The target is a YfaZ family protein from Desulfurivibrio, possibly a single domain of it.

Target sequence: MKKLVTAALVALTMTGAQQAQAASFDLNLNDYSVQAKLAGPVANDAQLHLRFLYNDKRSLTMSSADLEFQAMIEEAPGFGIGLGVGVLGGRKKSSKANQDMLGVPVGLRFYFQPAGAENLEFQGKVFYTPKLLSFADLDRMLERRARIGYAISPTVQIYIEYQHIRANFDDLNNRTIDNNIRVGFKARF

The binder is a 67-residue minibinder with two helices.

Starting sequence: QKISLLEFVDNLFLMLYFVLKIGEAFDGGKKKGEFEKAKKELVEEYEKVRKPLEEWRREREAREAAA

Here is the predicted structure of the unmutated complex.
Amino acid sequence: MKKLVTAALVALTMTGAQQAQAASFDLNLNDYSVQAKLAGPVANDAQLHLRFLYNDKRSLTMSSADLEFQAMIEEAPGFGIGLGVGVLGGRKKSSKANQDMLGVPVGLRFYFQPAGAENLEFQGKVFYTPKLLSFADLDRMLERRARIGYAISPTVQIYIEYQHIRANFDDLNNRTIDNNIRVGFKARF
Amino acid sequence: QKISLLEFVDNLFLMLYFVLKIGEAFDGGKKKGEFEKAKKELVEEYEKVRKPLEEWRREREAREAAA
């Protein structure tokens, strides 16, 4: 256990020293759900995102890891986009059965900082796990997220975030497994 | 850092192709035909998307050369 954590921290530190982007920690929540994320550079223009989501109201526990390849688009100043691929795993409990999820999501992240409003940042995320890349009890999954953040210091941003996750399971019809507004912060280090 | 829209589209389709290969490895052969169909369709969609972007880039380059 300690060796894996130590190796991950050393690797993150070594790769982060050569990047313009810093590592970061996110925590967001509402009255029934908490989500934590650790993100950091692993190469030029690439970030690794590790996320843990718990929703008590929906009896959902989910973890994911994704690689994001970031770029600014020359034709759209102030706009950044990230291509993502990852793995997800989790469990949703219900009165009939537990649903295990395993999949390979793909998707996009969007970033926008308006000129003249440098403390504001808008973010979006759309990740989709098609049936072909869904395993265990999962048939497919769509994750959508929108965030408005405000920097309160050079290293800390507070934000409001909408997150919607819809999953289809092999034995059950489509279920919304996370759908809420949450507040949180992001710290860079 | 900065890339053109054409480069972004090229990278997107390359990533999607490699994701299908990874999913195929996880699958272990159960959905072999579906993965082959998906790879074929991905290549076909790429060709449909790339052609208009190449034309747009050529037109932009022609305008810049004339200036």

The site is a largely hydrophobic face of the target's strands, including I73, I81, L83, V85 and V106. It is bordered by an acidic loop (E74, E75) and a loop bearing L132 and L133. At the start, binder helix 1 lies across this face, the N-terminal tail pairs with the target's backbone at M72 and E74, and helix 2 reaches both loops.

All structures and binding outcomes here come from computed models of the complex, and none are measured. Each trial mutates the running best, initially the starting design, and is compared with it.

## Trial 1

What do M15Q/E34K do to the starting design?

Result: The variant scores about level with it and is not kept. Binder M15 lies against target L83, G84 and V85. The polar glutamine keeps L83 but trades the other two for F69, which may offset the loss. Binder position 34 only grazes target L132 with either charge.

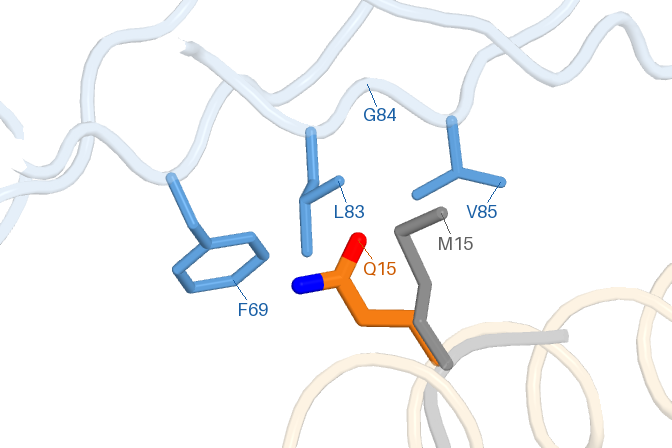
M15Q near target F69, L83, G84 and V85, with the old side chain gray, the new one orange and target residues blue. In every panel, a dashed line is a polar contact in that particular model; the discussion ignores those that don't recur across predictions.

## Trial 2

How does G23A, in helix 1, fare?

Result: It ranks higher and becomes the running best. Glycine skims target L133 and F135, and alanine only L133. Elsewhere, binder F8 gains target L108, while binder F26 loses V104 and F135, and binder K31 stops packing against L132. These mixed shifts do not explain the gain. Alanine favors a helix more than glycine does, so it may steady helix 1.

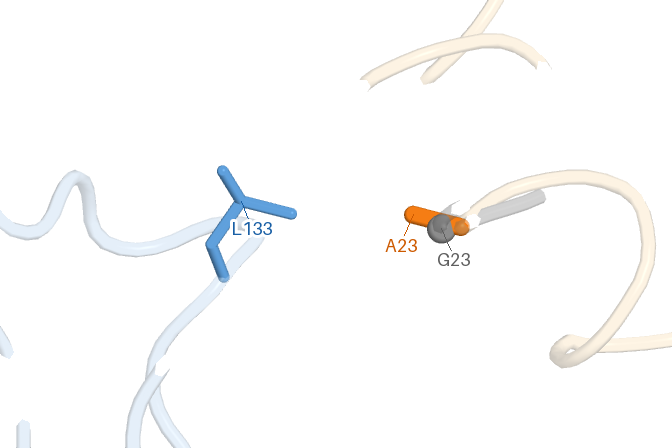
G23A beside target L133, with the old binder laid onto the new pose.

## Trial 3

What follows from F8L/L12V/L14F?

Result: Predicted affinity is lower, and the mutations are dropped. Binder L8 retains target I73, I81 and L83 but misses L108, which the phenylalanine reached. V12 still meets target L83, and position 14 has no lasting contact either way. Shrinking two interface side chains together may leave the hydrophobic face underfilled.

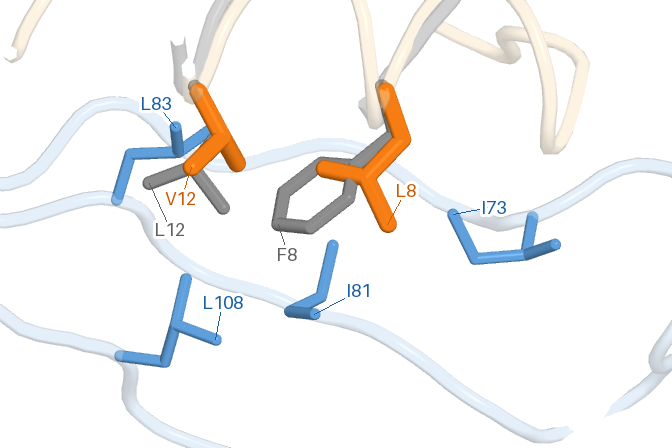
F8L and L12V with target I73, I81, L83 and L108.

## Trial 4

Where does N11L/F35P rank?

Result: It ranks lower than the running best and is discarded. Binder N11 had brushed target L83, and F35 had rested on target L132, but the variant cannot be placed reliably on the target. Proline removes the aromatic ring and a backbone hydrogen bond donor from helix 2. That is a plausible cause, though N11L may contribute.

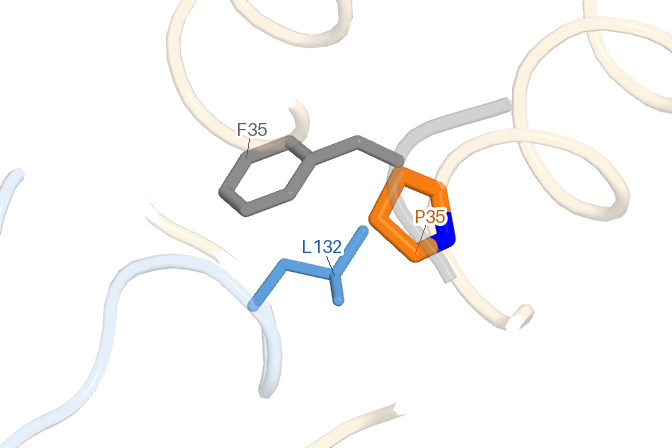
F35P and target L132.

## Trial 5

How does L14S/W56R compare?

Result: The pair scores below the running best and is set aside. Neither residue at binder position 14 holds a target contact. Binder W56 lies against target E75, and arginine, despite its complementary charge, forms no stable contact in its place. The lost packing may matter, as may serine's weaker preference for helices.

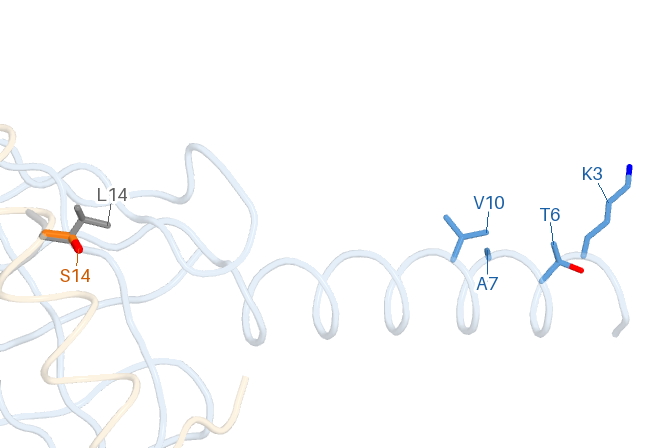
L14S near target K3, T6, A7 and V10.

## Trial 6

What is the effect of Y17E/L20E/E34Y?

Result: The variant ranks far lower and is not kept. Binder Y17 had no persistent target contact, and L20 and E34 only skimmed target L132. The new binding mode is too uncertain to read contacts from. Two added charges on a hydrophobic stretch of helix 1 could disturb its packing, but no single mutation can be blamed.

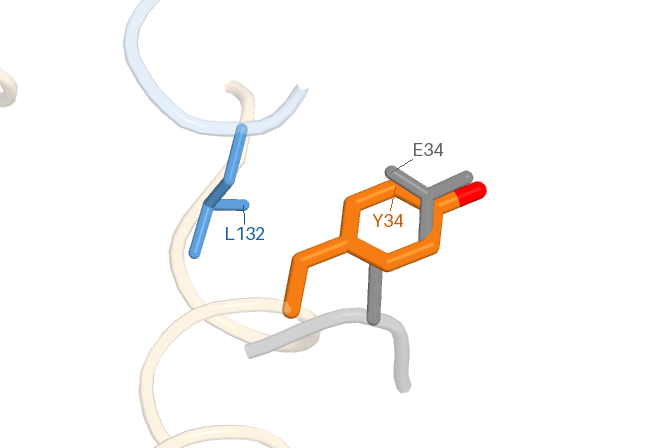
E34Y and target L132.

## Trial 7

What about Y17Q/L20M/A38G?

Result: These are computed to be unfavorable together, so the running best stands. Binder position 17 stays off the target, and M20 grazes target L132 as leucine did. G38 gives up alanine's light touch on L132. With so little change at the interface, the cost may lie within the binder, since glycine tends to loosen a helix.

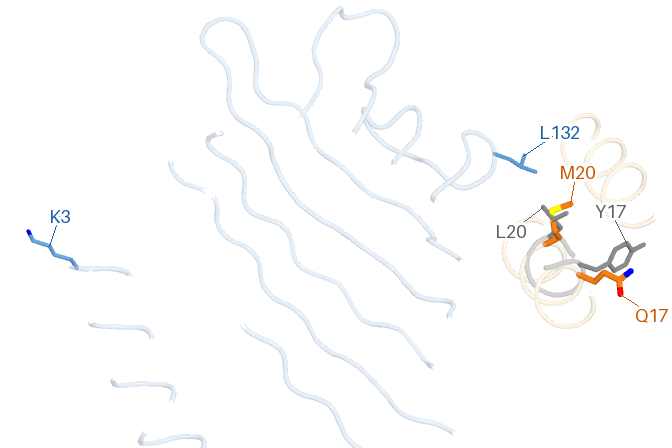
L20M and Y17Q with target K3 and L132.

## Trial 8

How does the design respond to F18L/A38H?

Result: Its predicted affinity is lower, and neither mutation is carried forward. Binder position 18 exchanges a glancing contact with target A7 for packing against target L4. Binder H38 sits more fully on target L132 than alanine did. These added contacts do not account for the decline, although a polar histidine may be a poor partner for leucine.

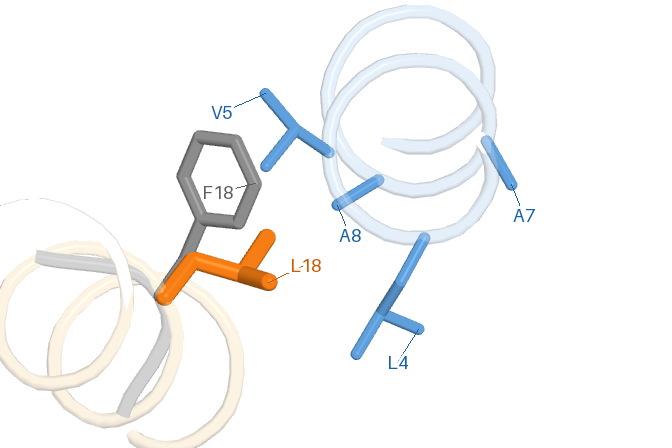
F18L near target L4, V5, A7 and A8.

## Trial 9

What comes of L5V/L14W?

Result: The variant scores below the running best and is dropped. Binder V5 keeps the backbone hydrogen bond to target E75 and adds packing against it, while W14 finds no steady partner. The contacts leave the outcome unexplained. One possibility is that β-branched valine suits the start of helix 1 less well than leucine.

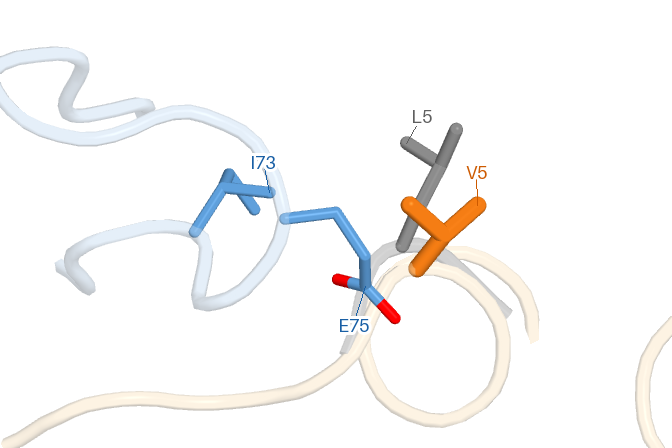
L5V with target I73 and E75.

## Trial 10

How do L14S/F18P perform together?

Result: They rank lower and are left behind. Binder S14 makes no lasting contact, and P18 loses the faint one with target A7. Binder K31 gains contacts with the target loop at K131, L132 and S134, but binder V19 comes away from target V106. A proline in mid-helix probably distorts helix 1 where it crosses the strands.

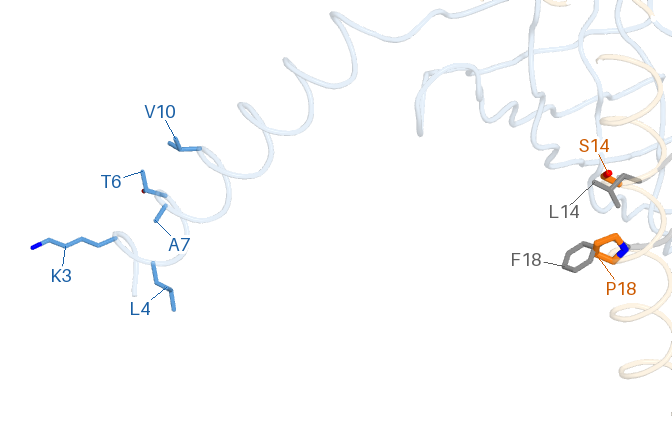
L14S and F18P near target K3, L4, T6, A7 and V10.

## Trial 11

What happens with Q1S/W56Y?

Result: Predicted affinity is about unchanged, and the running best stays. Binder S1 replaces glutamine's packing on target D45 with hydrogen bonds, and keeps the backbone pairing with target M72. Binder Y56 loses the contact that tryptophan made with target E75. A gain and a loss may cancel, or both may be minor.

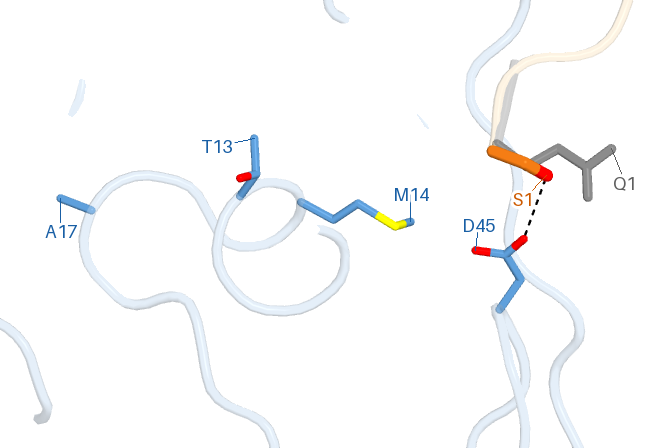
Q1S with target D45 and nearby T13, M14 and A17.

## Trial 12

What does F35M do on its own?

Result: It is computed to be unfavorable and is not adopted. Binder F35 rests on target L132, whereas the methionine variant has no dependable placement on the target. Methionine is hydrophobic and suits helices, so the flat, rigid ring probably supplies something more, either against L132 or within the binder's own fold.

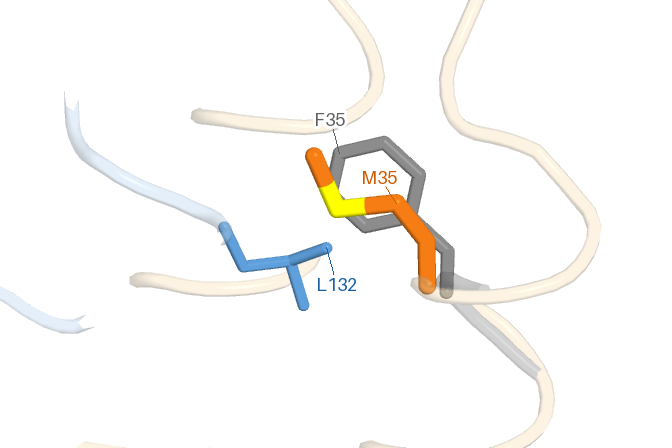
F35M and target L132.

## Trial 13

Where does Q1S/F8I/R60F land?

Result: It scores above the running best and replaces it. Binder S1 hydrogen-bonds to target D45. Binder I8 holds target I73 and I81 but releases L83 and L108, and F60 packs against target E75 where arginine formed a salt bridge. Elsewhere, binder L5 settles against target I73 and E75, and binder R57 forms a salt bridge with target E74. A better fit around the acidic loop may explain the gain, but the three mutations share the credit.

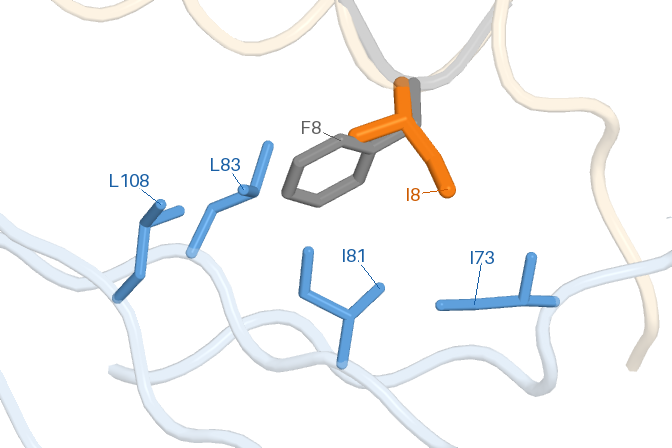
F8I with target I73, I81, L83 and L108.

## Trial 14

How does I3T/L5V/M15Y fare?

Result: Predicted affinity is far lower, and all three are dropped. Binder T3 keeps its backbone hydrogen bonds but loses packing on target A71, and V5 loses target I73. Binder Y15 retains methionine's partners and adds target F69 and hydrogen bonds to the backbone of L67 and V85, while binder V19 loses target L133. Weaker hydrophobic anchoring at the N-terminus, or a bulky tyrosine displacing helix 1, could outweigh the new bonds.

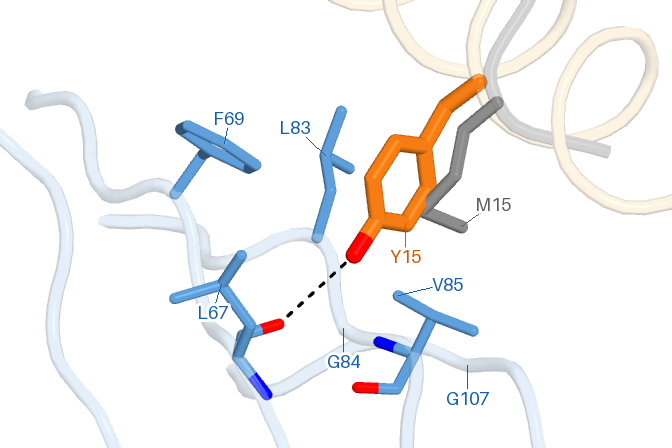
M15Y with target L67, F69, L83, G84, V85 and G107.

## Trial 15

What is the outcome of L12M/F35Y?

Result: The pair ranks lower and is not retained. Binder M12 extends beyond target L83 to L108, Y35 stays on target L132, and binder E34 now packs there too. Contacts alone give no reason for the drop. Methionine's flexibility may carry a cost, or tyrosine's hydroxyl may sit poorly in hydrophobic surroundings.

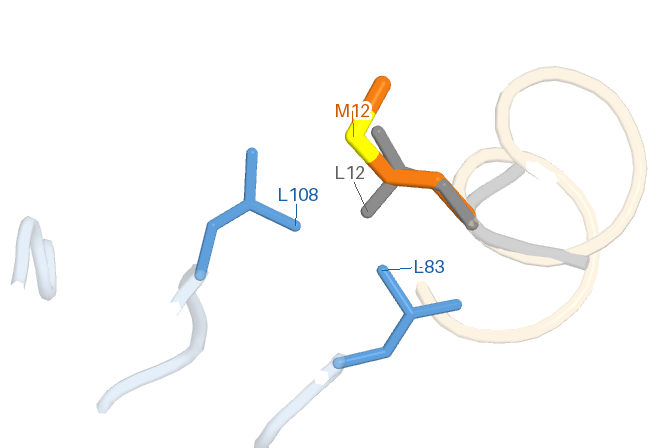
L12M with target L83 and L108.

## Trial 16

How does L12F/W56Y compare?

Result: The pair is computed to be favorable and becomes the running best. Where leucine met only target L83, binder F12 also covers G107 and L108. Glycine has no side chain, which plausibly leaves room for a flat ring. Binder Y56 packs against target E75, as tryptophan did. The new contacts point to F12, though neither mutation is tested alone.

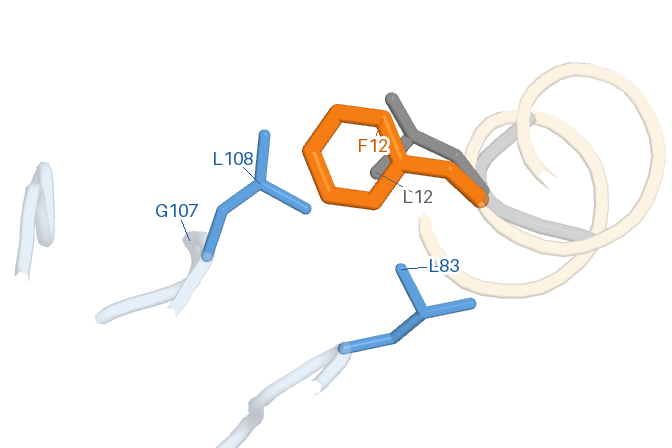
L12F with target L83, G107 and L108.

## Trial 17

What do F26A/G33K/E61K bring?

Result: The variant ranks about the same, so the running best is unchanged. None of these binder positions holds a steady target contact before or after, which fits their tolerance of quite different side chains. Binder K2 gains packing on target E74, while binder E64 comes near that like-charged residue.

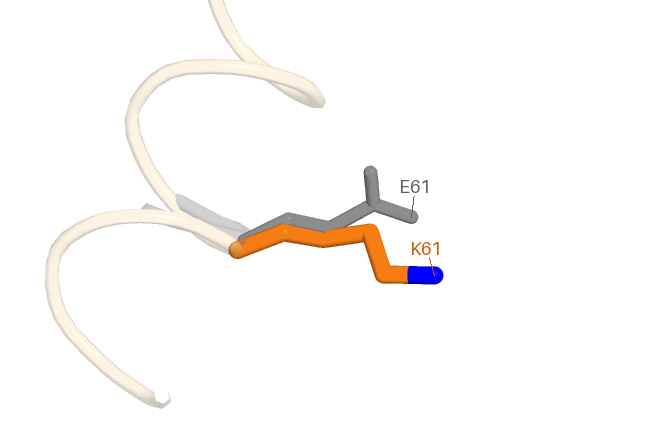
E61K, with no target residue close enough to be drawn.

## What the target favors

The best design overall comes from trial 16 and carries Q1S/F8I/L12F/G23A/W56Y/R60F. It ranks far higher than the start, and its interface is predicted with confidence.

Final sequence: SKISLLEIVDNFFLMLYFVLKIAEAFDGGKKKGEFEKAKKELVEEYEKVRKPLEEYRREFEAREAAA

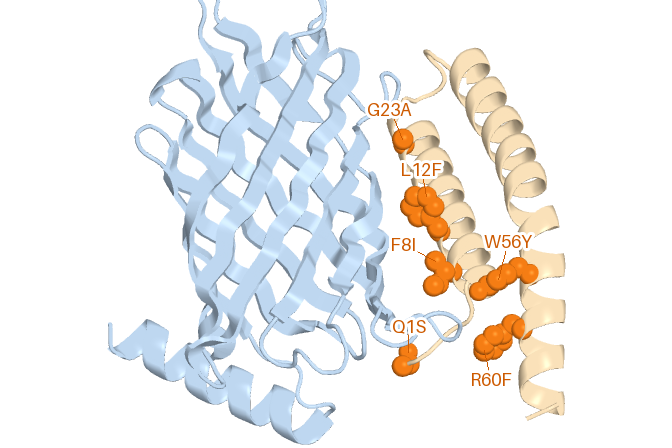
The whole final complex, with the target pale blue, the binder pale orange and side chains that differ from the start as orange spheres.

The predictions favor a hydrophobic stripe along binder helix 1. I8 meets target I73 and I81, the aromatic F12 covers L83, G107 and L108, and M15, L16 and V19 continue across V85 and V106 to L133. Alanine is preferred to glycine at binder position 23. On helix 2, phenylalanine at 35, against target L132, appears best, as every variant replacing it ranks lower.

At the other end, the models favor a tail that pairs with the backbone of target M72 and E74, with binder S1 bonding to D45 and I3 and L5 retained. The acidic target residues E74 and E75 are met by the aromatic Y56 and F60 together with the positive R57.

The predictions argue against proline or added glycine in the helices, acidic residues at binder positions 17 and 20, and smaller side chains at 3 and 5. These cautions come from combined mutations and so are tentative. Extra contacts alone do not ensure higher predicted affinity.